# Nanobody substitutions at the surface of ribonuclease VapC

The target, ribonuclease VapC from Actinomycetota: MAQAPQGRREMSDAVPVFVIDSSVAYKWFSSREESRVSEALELLAGHAAGELLLAAPAHMPAEVVNGLRYSRIDAAAVHTAIEGLSEAEIVTVPLDTELLSSALDLALAYDLTMHDALFPALAVRLGCELVTADRAQARVSQCPVRLLA

The starting nanobody: QVQLQESGGGLVQAGGSLRLSCAASERSFSRFAAGWFRQGPGKEREFAAAISWSGGRTYYADSVKGRFTISRDNDKNTVYLQMNSLKPDDTAVYYCAAPAVLAPYLVPDLERYNYWGQGTQVTVSS

Here is the predicted structure of the unmutated complex.
């Protein structure tokens, strides 16, 4: 489907799309000592406002919750953070065969775990920027990467 | 970008009630959580109440629990603070604020709130 030329229509079906990884989403729920929290919150606010779209592979929420599990926050509070993450309505993309194959190729090329490689793999598939706090993911050259570290 | 406007403040006798409103013209406000903070004379701004975007979860400071009720009407793009059994210590400027996400341990943290209103004065006489 052809996209309208930029600057010719006030009505656009496309907003900027970013893939975010678990380290970025974790900042939404982390303690005050986490770095670059304000930048991560700006991304979430833009998504909530409909000014941009945040997407992630479907394993991202589990990784965020695992990080919170080890962060000394009590279990009742982590359950509420899970509800908050669901309320953010991040576009989660299923881990289909094509994504897994692409992630494997990146994992081998950059010595990443499969969990880490799924993020740049999705960004490549969608043709968009990856936002991550993980320096290892930032070495991937097949997509633009914004490092929040 | 969300621009918030508080209303409903004023002078009330102790034991009385007021209802504050927080509205935005941007429809996107209905996708944000909302909170009320207050700043009394010579005091720091402190958390009073917060509500999730759906209205399904609410949070209150201990000092207002049982007396204040936060609610929202997303059709009207408005959040409310019903304040009952008012005390002179409730005298403050009340600010509406909007974070994109709530968690209970972050609710009192002002740095987590993306947008703020200008404030409305509530004065409770003895």
């Amino acid at each position: 489907m052809a996209q309208a030329p930029q600057g010719r229509r006030e009505m656009s079906d496309a907003v900027p799309v970013f893939v975010i990884d678990s380290s970025v989403a974790y900042k939404w729920f982390s303690s005050r000592e986490e770095s670059r929290v304000s930048e991560a919150l700006e991304l979430l606010a833009g998504h909530a406002a409909g000014e941009l779209l945040l997407a992630a592979p479907a394993h991202m929420p589990a990784e965020v919750v695992n990080g919170l599990r080890y962060s000394r926050i009590d279990a009742a509070a982590v359950h509420t953070a899970i509800e908050g993450l669901s309320e953010a309505e991040i576009v989660t993309v299923p881990l289909d065969t094509e994504l897994l194959s692409s992630a494997l190729d990146l994992a081998l090329a950059y010595d990443l775990t499969m969990h880490d490689a799924l993020f740049p793999a999705l960004a490549v598939r969608l043709g968009c920027e990856l936002v991550t706090a993980d320096r290892a993911q930032a070495r991937v050259s097949q997509c633009p990467v914004r490092l929040l570290a | 970008q969300v621009q918030l406007q508080e209303s409903g403040g004023g002078l009330v006798q102790a034991g009385g009630s007021l209802r504050l409103s927080c509205a935005a013209s941007e429809r996107s406000f209905s996708r944000f959580a909302a909170g009320w903070f207050r700043q009394g004379p010579g005091k720091e701004r402190e958390f009073a109440a917060a509500i999730s975007w759906s209205g399904g979860r609410t949070y209150y400071a201990d000092s207002v629990k049982g007396r204040f009720t936060i609610s929202r009407d997303n059709d009207k793009n408005t959040v409310y603070l019903q304040m009952n059994s008012l005390k002179p210590d409730d005298t403050a400027v009340y600010y509406c604020a909007a974070p994109a996400v709530l968690a209970p341990y972050l609710v009192p943290d002002l740095e987590r709130y993306n947008y703020w209103g200008q404030g409305t004065q509530v004065t409770v006489s003895s």

The site was mostly helical. The target presented a nonpolar patch around Phe29, Leu44 and Gly84, several alanines, an acidic group of Glu83, Glu87 and Glu89, and a loop from Ser30 to Arg32. Numbering is sequential along each chain, without an antibody scheme. All structures and binding outcomes here were computed, and none was measured experimentally. Each mutant of the nanobody was compared with its parent, the best design up to that point.

1. The first mutant changed arginine 31 to asparagine, valine 101 to lysine and proline 104 to phenylalanine. On the target, the arginine had contacted Ala48 and Glu89, the valine the nonpolar patch, and the proline Ala77 and Thr80. The calculation strongly disfavored the combination. No reliable binding pose emerged. Burying a lysine may have been costly, though its effect was not isolated.

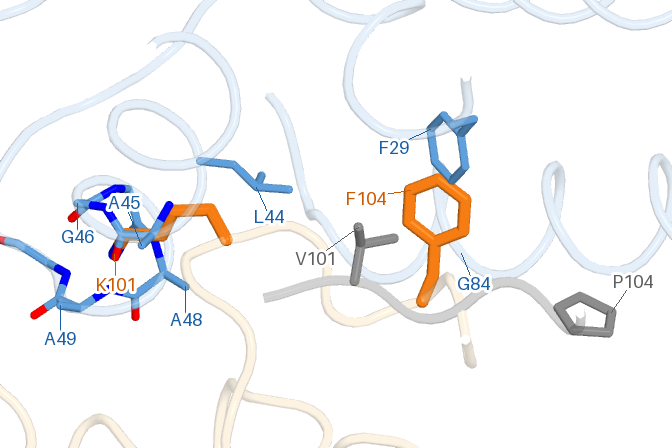
Proline 104 to phenylalanine and valine 101 to lysine on the parent's pose, with old side chains gray, new ones orange, and target residues including Phe29 and Leu44 blue. These views use one predicted model apiece and draw its polar contacts as dashes; some don't hold up in repeat predictions, and the text doesn't count them.

2. Tryptophan 53 went to aspartate, arginine 57 to tryptophan and asparagine 114 to serine. Their target partners had been, respectively, Glu87; Thr80, Glu83 and Glu87; and Ala45. This mutant was expected to reduce affinity greatly. Two salt bridges disappeared and the aspartate sat near target Glu87, suggesting a poor charge match.

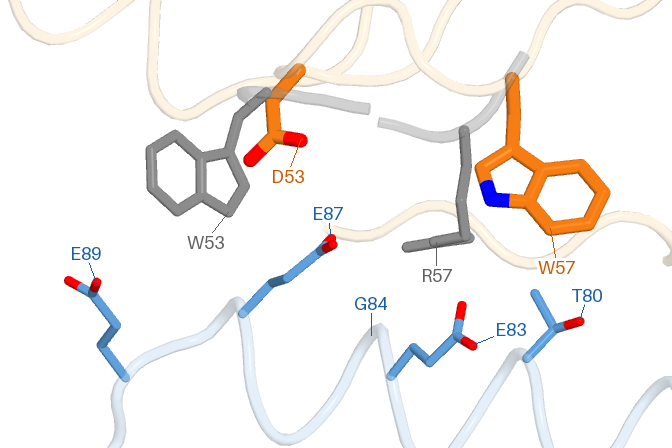
Arginine 57 to tryptophan and tryptophan 53 to aspartate, beside target Glu83 and Glu87.

3. Serine 28 to methionine came with valine 101 to isoleucine and tyrosine 115 to isoleucine. The serine had rested on target Ala49 and the valine on the nonpolar patch, while the tyrosine grazed target Ala45. The set was heavily disfavored by the calculation. The nanobody could not be placed with confidence, leaving the cause unclear.

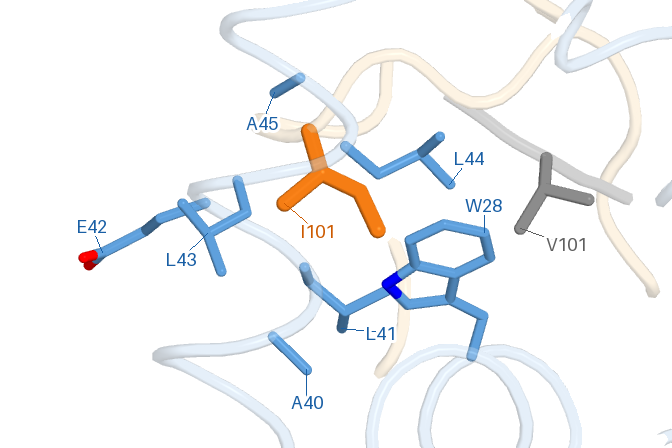
Valine 101 to isoleucine on the parent's pose, near target Trp28 and Leu44.

4. Tryptophan 53, which lay against target Glu87, was changed to arginine alone. A large reduction in affinity was expected. The pose became uncertain, and the parent's contacts did not explain why a positive charge fared badly beside glutamates.

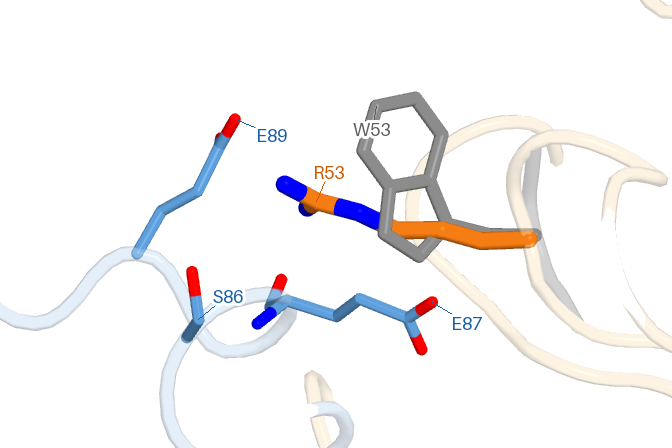
Tryptophan 53 to arginine on the parent's pose, near target Glu87 and Glu89.

5. In CDR3, valine 101 went to leucine, tyrosine 105 to serine and arginine 112 to asparagine. The valine and tyrosine had both touched target Phe29, and the arginine had hydrogen-bonded to the target backbone at Lys27, Trp28 and Ser30. The calculation disfavored this by a wide margin. It gave no dependable complex, perhaps partly because asparagine was too short for those bonds.

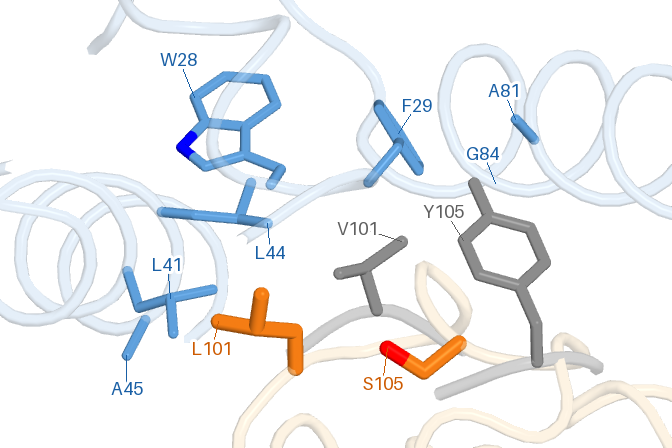
Valine 101 to leucine and tyrosine 105 to serine, with target Phe29 and Leu44.

6. Proline 99 went to alanine, valine 101 to isoleucine and tyrosine 105 to glycine. The proline had made no lasting contact, the valine had covered the nonpolar patch, and the tyrosine had touched target Phe29, Ile73 and Ala77. Strongly favored by the calculation, this mutant became the parent. Ile101 kept the valine's partners, while Ala99 and Gly105 had no steady ones. Nanobody Glu111 gained a salt bridge to target Arg32, although hydrogen bonds to target Ala48 and Lys27 were lost. Fuller packing or a more adaptable CDR3 may have helped, but no single substitution could be credited.

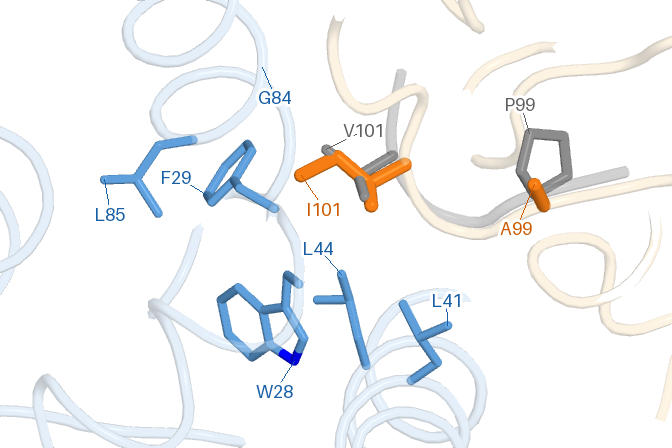
Valine 101 to isoleucine and proline 99 to alanine, with target Phe29, Leu44 and Gly84.

7. Isoleucine 101, seated on the nonpolar patch, was changed to threonine. The substitution was expected to reduce affinity. Threonine still reached target Phe29 and Leu44 but lost Gly84, and its smaller, more polar side chain probably suited the patch less well.

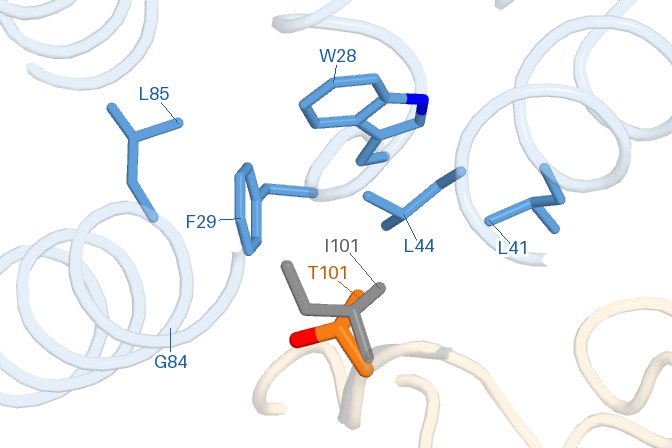
Isoleucine 101 to threonine, with target Phe29, Leu44 and Gly84.

8. Arginine 31, salt-bridged to target Glu89, went to methionine. The calculation strongly disfavored it. Methionine only brushed target Ala48 and Glu89, and the bridge from nanobody Glu111 to target Arg32 also vanished. Losing a positive charge beside the glutamates was a likely cause.

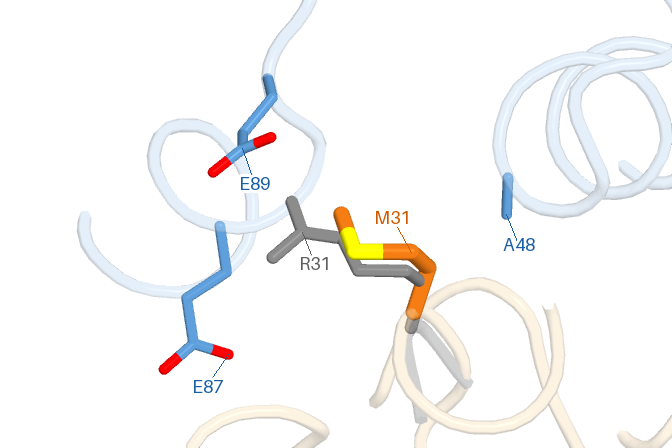
Arginine 31 to methionine, near target Ala48 and Glu89.

9. Arginine 31 to tyrosine was combined with tyrosine 59 to leucine and leucine 106 to phenylalanine. On the target, the original residues had respectively paired with Glu89, grazed Thr80, and leaned on Ser30 and Ser31. Affinity was expected to fall sharply. No convincing pose was found; removing Arg31, already costly alone, may have been enough.

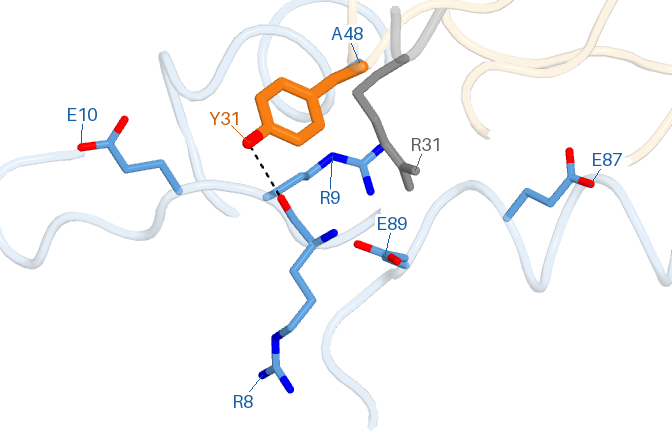
Arginine 31 to tyrosine, with target Ala48, Glu87 and Glu89.

10. Tryptophan 53, serine 54 and proline 104 each went to tyrosine. The first two had touched target Glu87, the serine only lightly, and the proline had lain on target Ala77, Thr80 and Ala81. The calculation heavily disfavored the result. Tyr53 preserved the tryptophan's contacts and Tyr54 made no stable ones, while Tyr104 lost target Ala81 and nanobody Arg57 left target Thr80. A bulky ring may have fitted this helix less closely than proline.

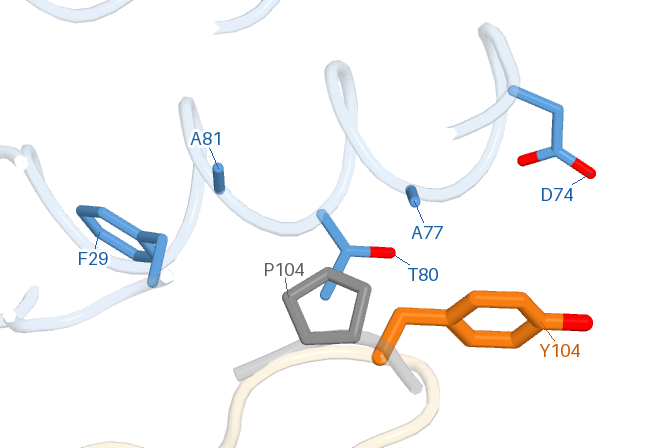
Proline 104 to tyrosine, beside target Ala77, Thr80 and Ala81.

11. Arginine 112 was changed to aspartate. It had touched target Leu41 and hydrogen-bonded to the target backbone at Trp28 and Ser30. This was expected to reduce affinity severely. The model found no secure placement, plausibly because a short carboxylate cannot donate hydrogen bonds to backbone carbonyls.

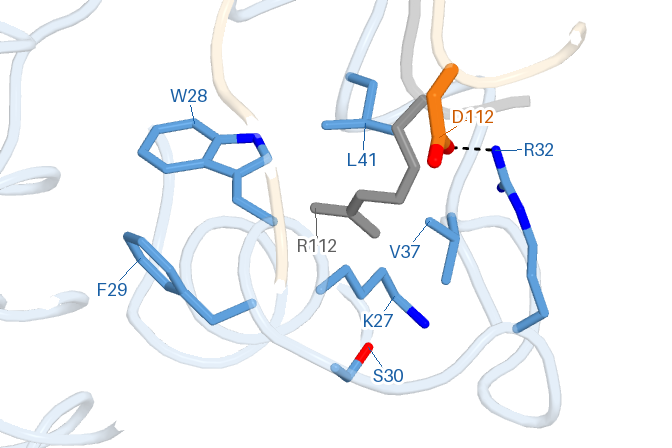
Arginine 112 to aspartate, with target Trp28, Ser30 and Leu41.

12. Tyrosine 59 went to asparagine, proline 104 to arginine and arginine 112 to proline. The tyrosine had skimmed target Thr80, the proline had sat on the same helix, and the arginine had held the backbone of target Trp28 and Ser30. The mutant was strongly disfavored by the calculation. Its pose was unreliable, and the loss of Arg112's hydrogen bonds probably contributed.

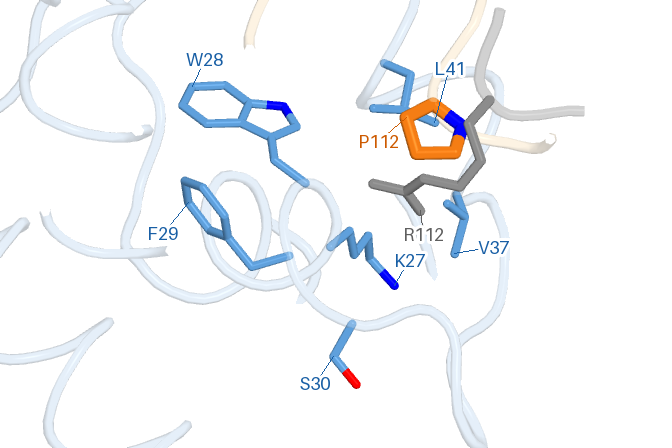
Arginine 112 to proline, with target Trp28, Ser30 and Leu41.

13. Tryptophan 53 went to arginine, arginine 57 to serine and isoleucine 101 to valine. Their target partners had been, respectively, Glu87; Thr80 and Glu83; and the nonpolar patch. Expected affinity was essentially unchanged, and the parent was retained. Arg53 kept hold of target Glu87, Ser57 had no steady partner, and Val101 missed target Gly84. A new salt bridge from nanobody Asp109 to target Arg32 may have helped offset the losses.

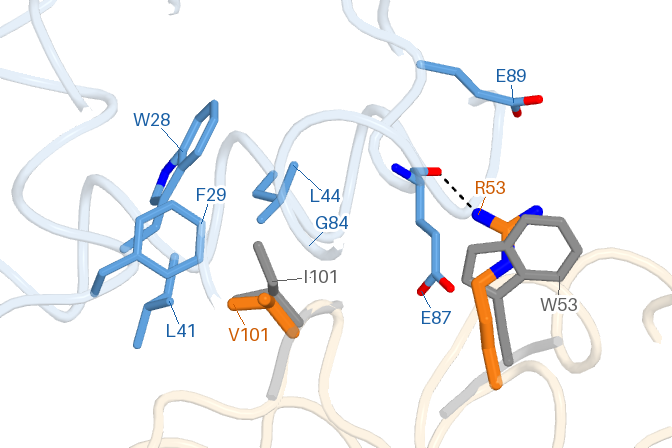
Isoleucine 101 to valine and tryptophan 53 to arginine, with target Phe29, Leu44 and Glu87.

14. Phenylalanine 32 to tyrosine accompanied isoleucine 101 to phenylalanine and leucine 106 to isoleucine. Phe32 had covered target Ala45, Ala48 and Ala49, Ile101 the nonpolar patch, and Leu106 target Ser30 and Ser31. The calculation disfavored these substitutions strongly. With no trustworthy pose, crowding by the larger side chains remained only a possible explanation.

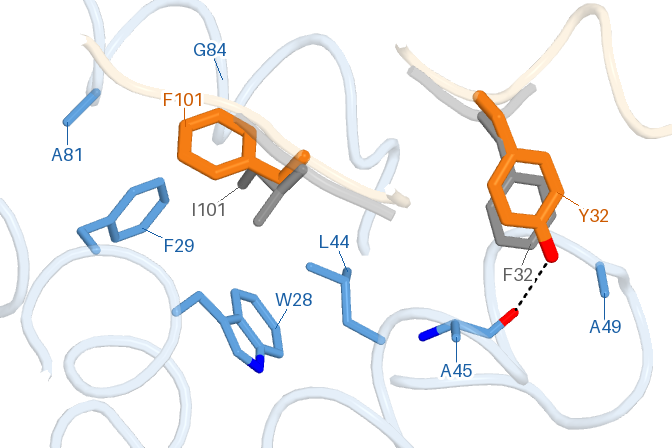
Isoleucine 101 to phenylalanine and phenylalanine 32 to tyrosine, with target Phe29, Leu44 and Ala49.

15. Tryptophan 53 to arginine was tried alone in the current parent, where the tryptophan lay against target Glu87 and hydrogen-bonded to its backbone. The substitution was expected to enhance affinity and was carried forward. Arg53 kept both interactions and added a salt bridge to target Glu89, while nanobody Arg31 gave up that partner and bonded to the backbone of target Ala48. Better charge pairing probably helped, but the same substitution had fared badly in mutant 4, so the benefit apparently depended on the altered CDR3.

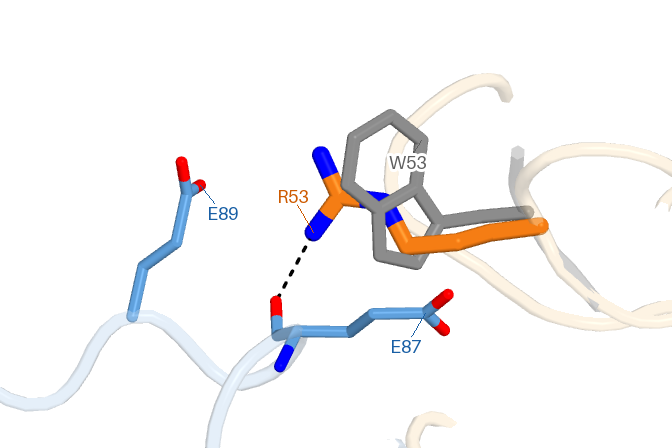
Tryptophan 53 to arginine, beside target Glu87 and Glu89.

16. Serine 28 went to glycine, arginine 31 to leucine and asparagine 114 to tyrosine. They had contacted target Ala49, Ala48 and Ala45, respectively. A steep drop in affinity was expected. Gly28 lost its contact, Leu31 touched target Ala48 without a hydrogen bond, and Tyr114 lay on target Glu42. Nanobody Ala100 also left target Ala45, suggesting a looser fit along this helix.

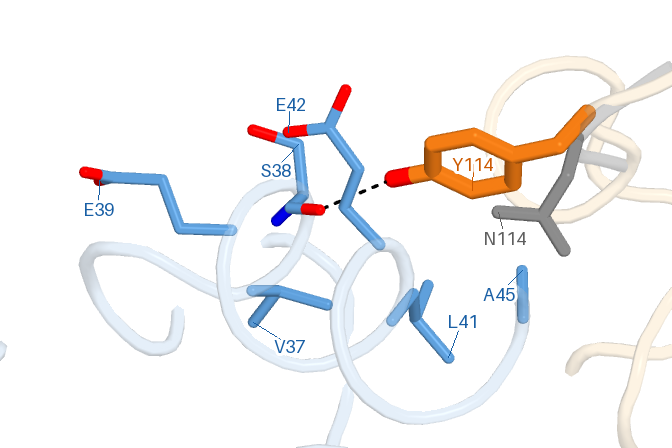
Asparagine 114 to tyrosine, near target Glu42 and Ala45.

17. Glutamate 111, salt-bridged to target Arg32, was shortened to aspartate. The calculation neither favored nor disfavored it appreciably, so the parent stayed. Aspartate still touched the arginine without forming the bridge, implying that this ion pair contributed little.

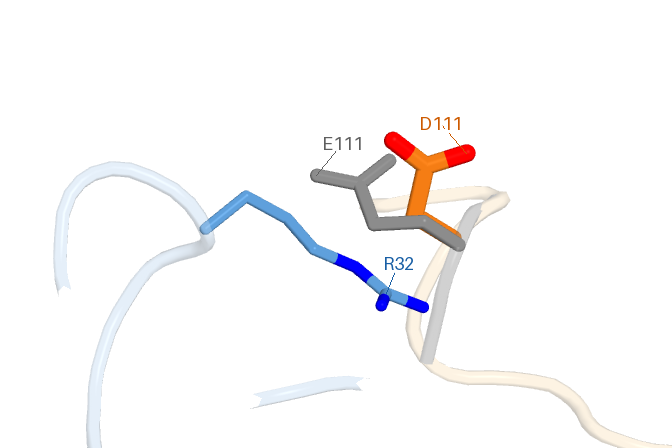
Glutamate 111 to aspartate, beside target Arg32.

The best design was mutant 15, which the calculation strongly favored over the starting nanobody. It carried tryptophan 53 to arginine, proline 99 to alanine, valine 101 to isoleucine and tyrosine 105 to glycine, and its interface was predicted with confidence.

The final sequence: QVQLQESGGGLVQAGGSLRLSCAASERSFSRFAAGWFRQGPGKEREFAAAISRSGGRTYYADSVKGRFTISRDNDKNTVYLQMNSLKPDDTAVYYCAAAAILAPGLVPDLERYNYWGQGTQVTVSS

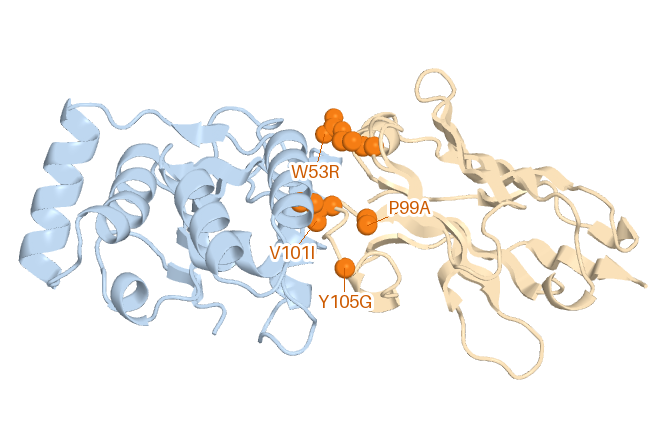
The whole final complex, with the target pale blue, the nanobody pale orange and the side chains that differ from the start as orange spheres.

Against this target, the predictions favored compact nonpolar packing flanked by arginines. At nanobody position 101, isoleucine suited target Phe29, Leu44 and Gly84 better than threonine did. Nanobody Phe32 and Pro104 covered alanine-rich helical surfaces, and the small residues Ala99 and Gly105 were favored as a set with Ile101. Mutants with lysine, leucine or phenylalanine at 101, or larger residues at 104, were all disfavored, although each carried other substitutions too.

Among the nanobody's polar residues, the predictions most clearly favored keeping Arg31 and Arg112, both long hydrogen-bond donors that reached the target backbone. Arg53 suited target Glu87 and Glu89, but only with the altered CDR3, while the salt bridges from nanobody Arg57 and Glu111 appeared less essential. The calculation argued against replacing the arginine at 31 or 112 and, more tentatively, against placing negative charge beside the target's glutamates.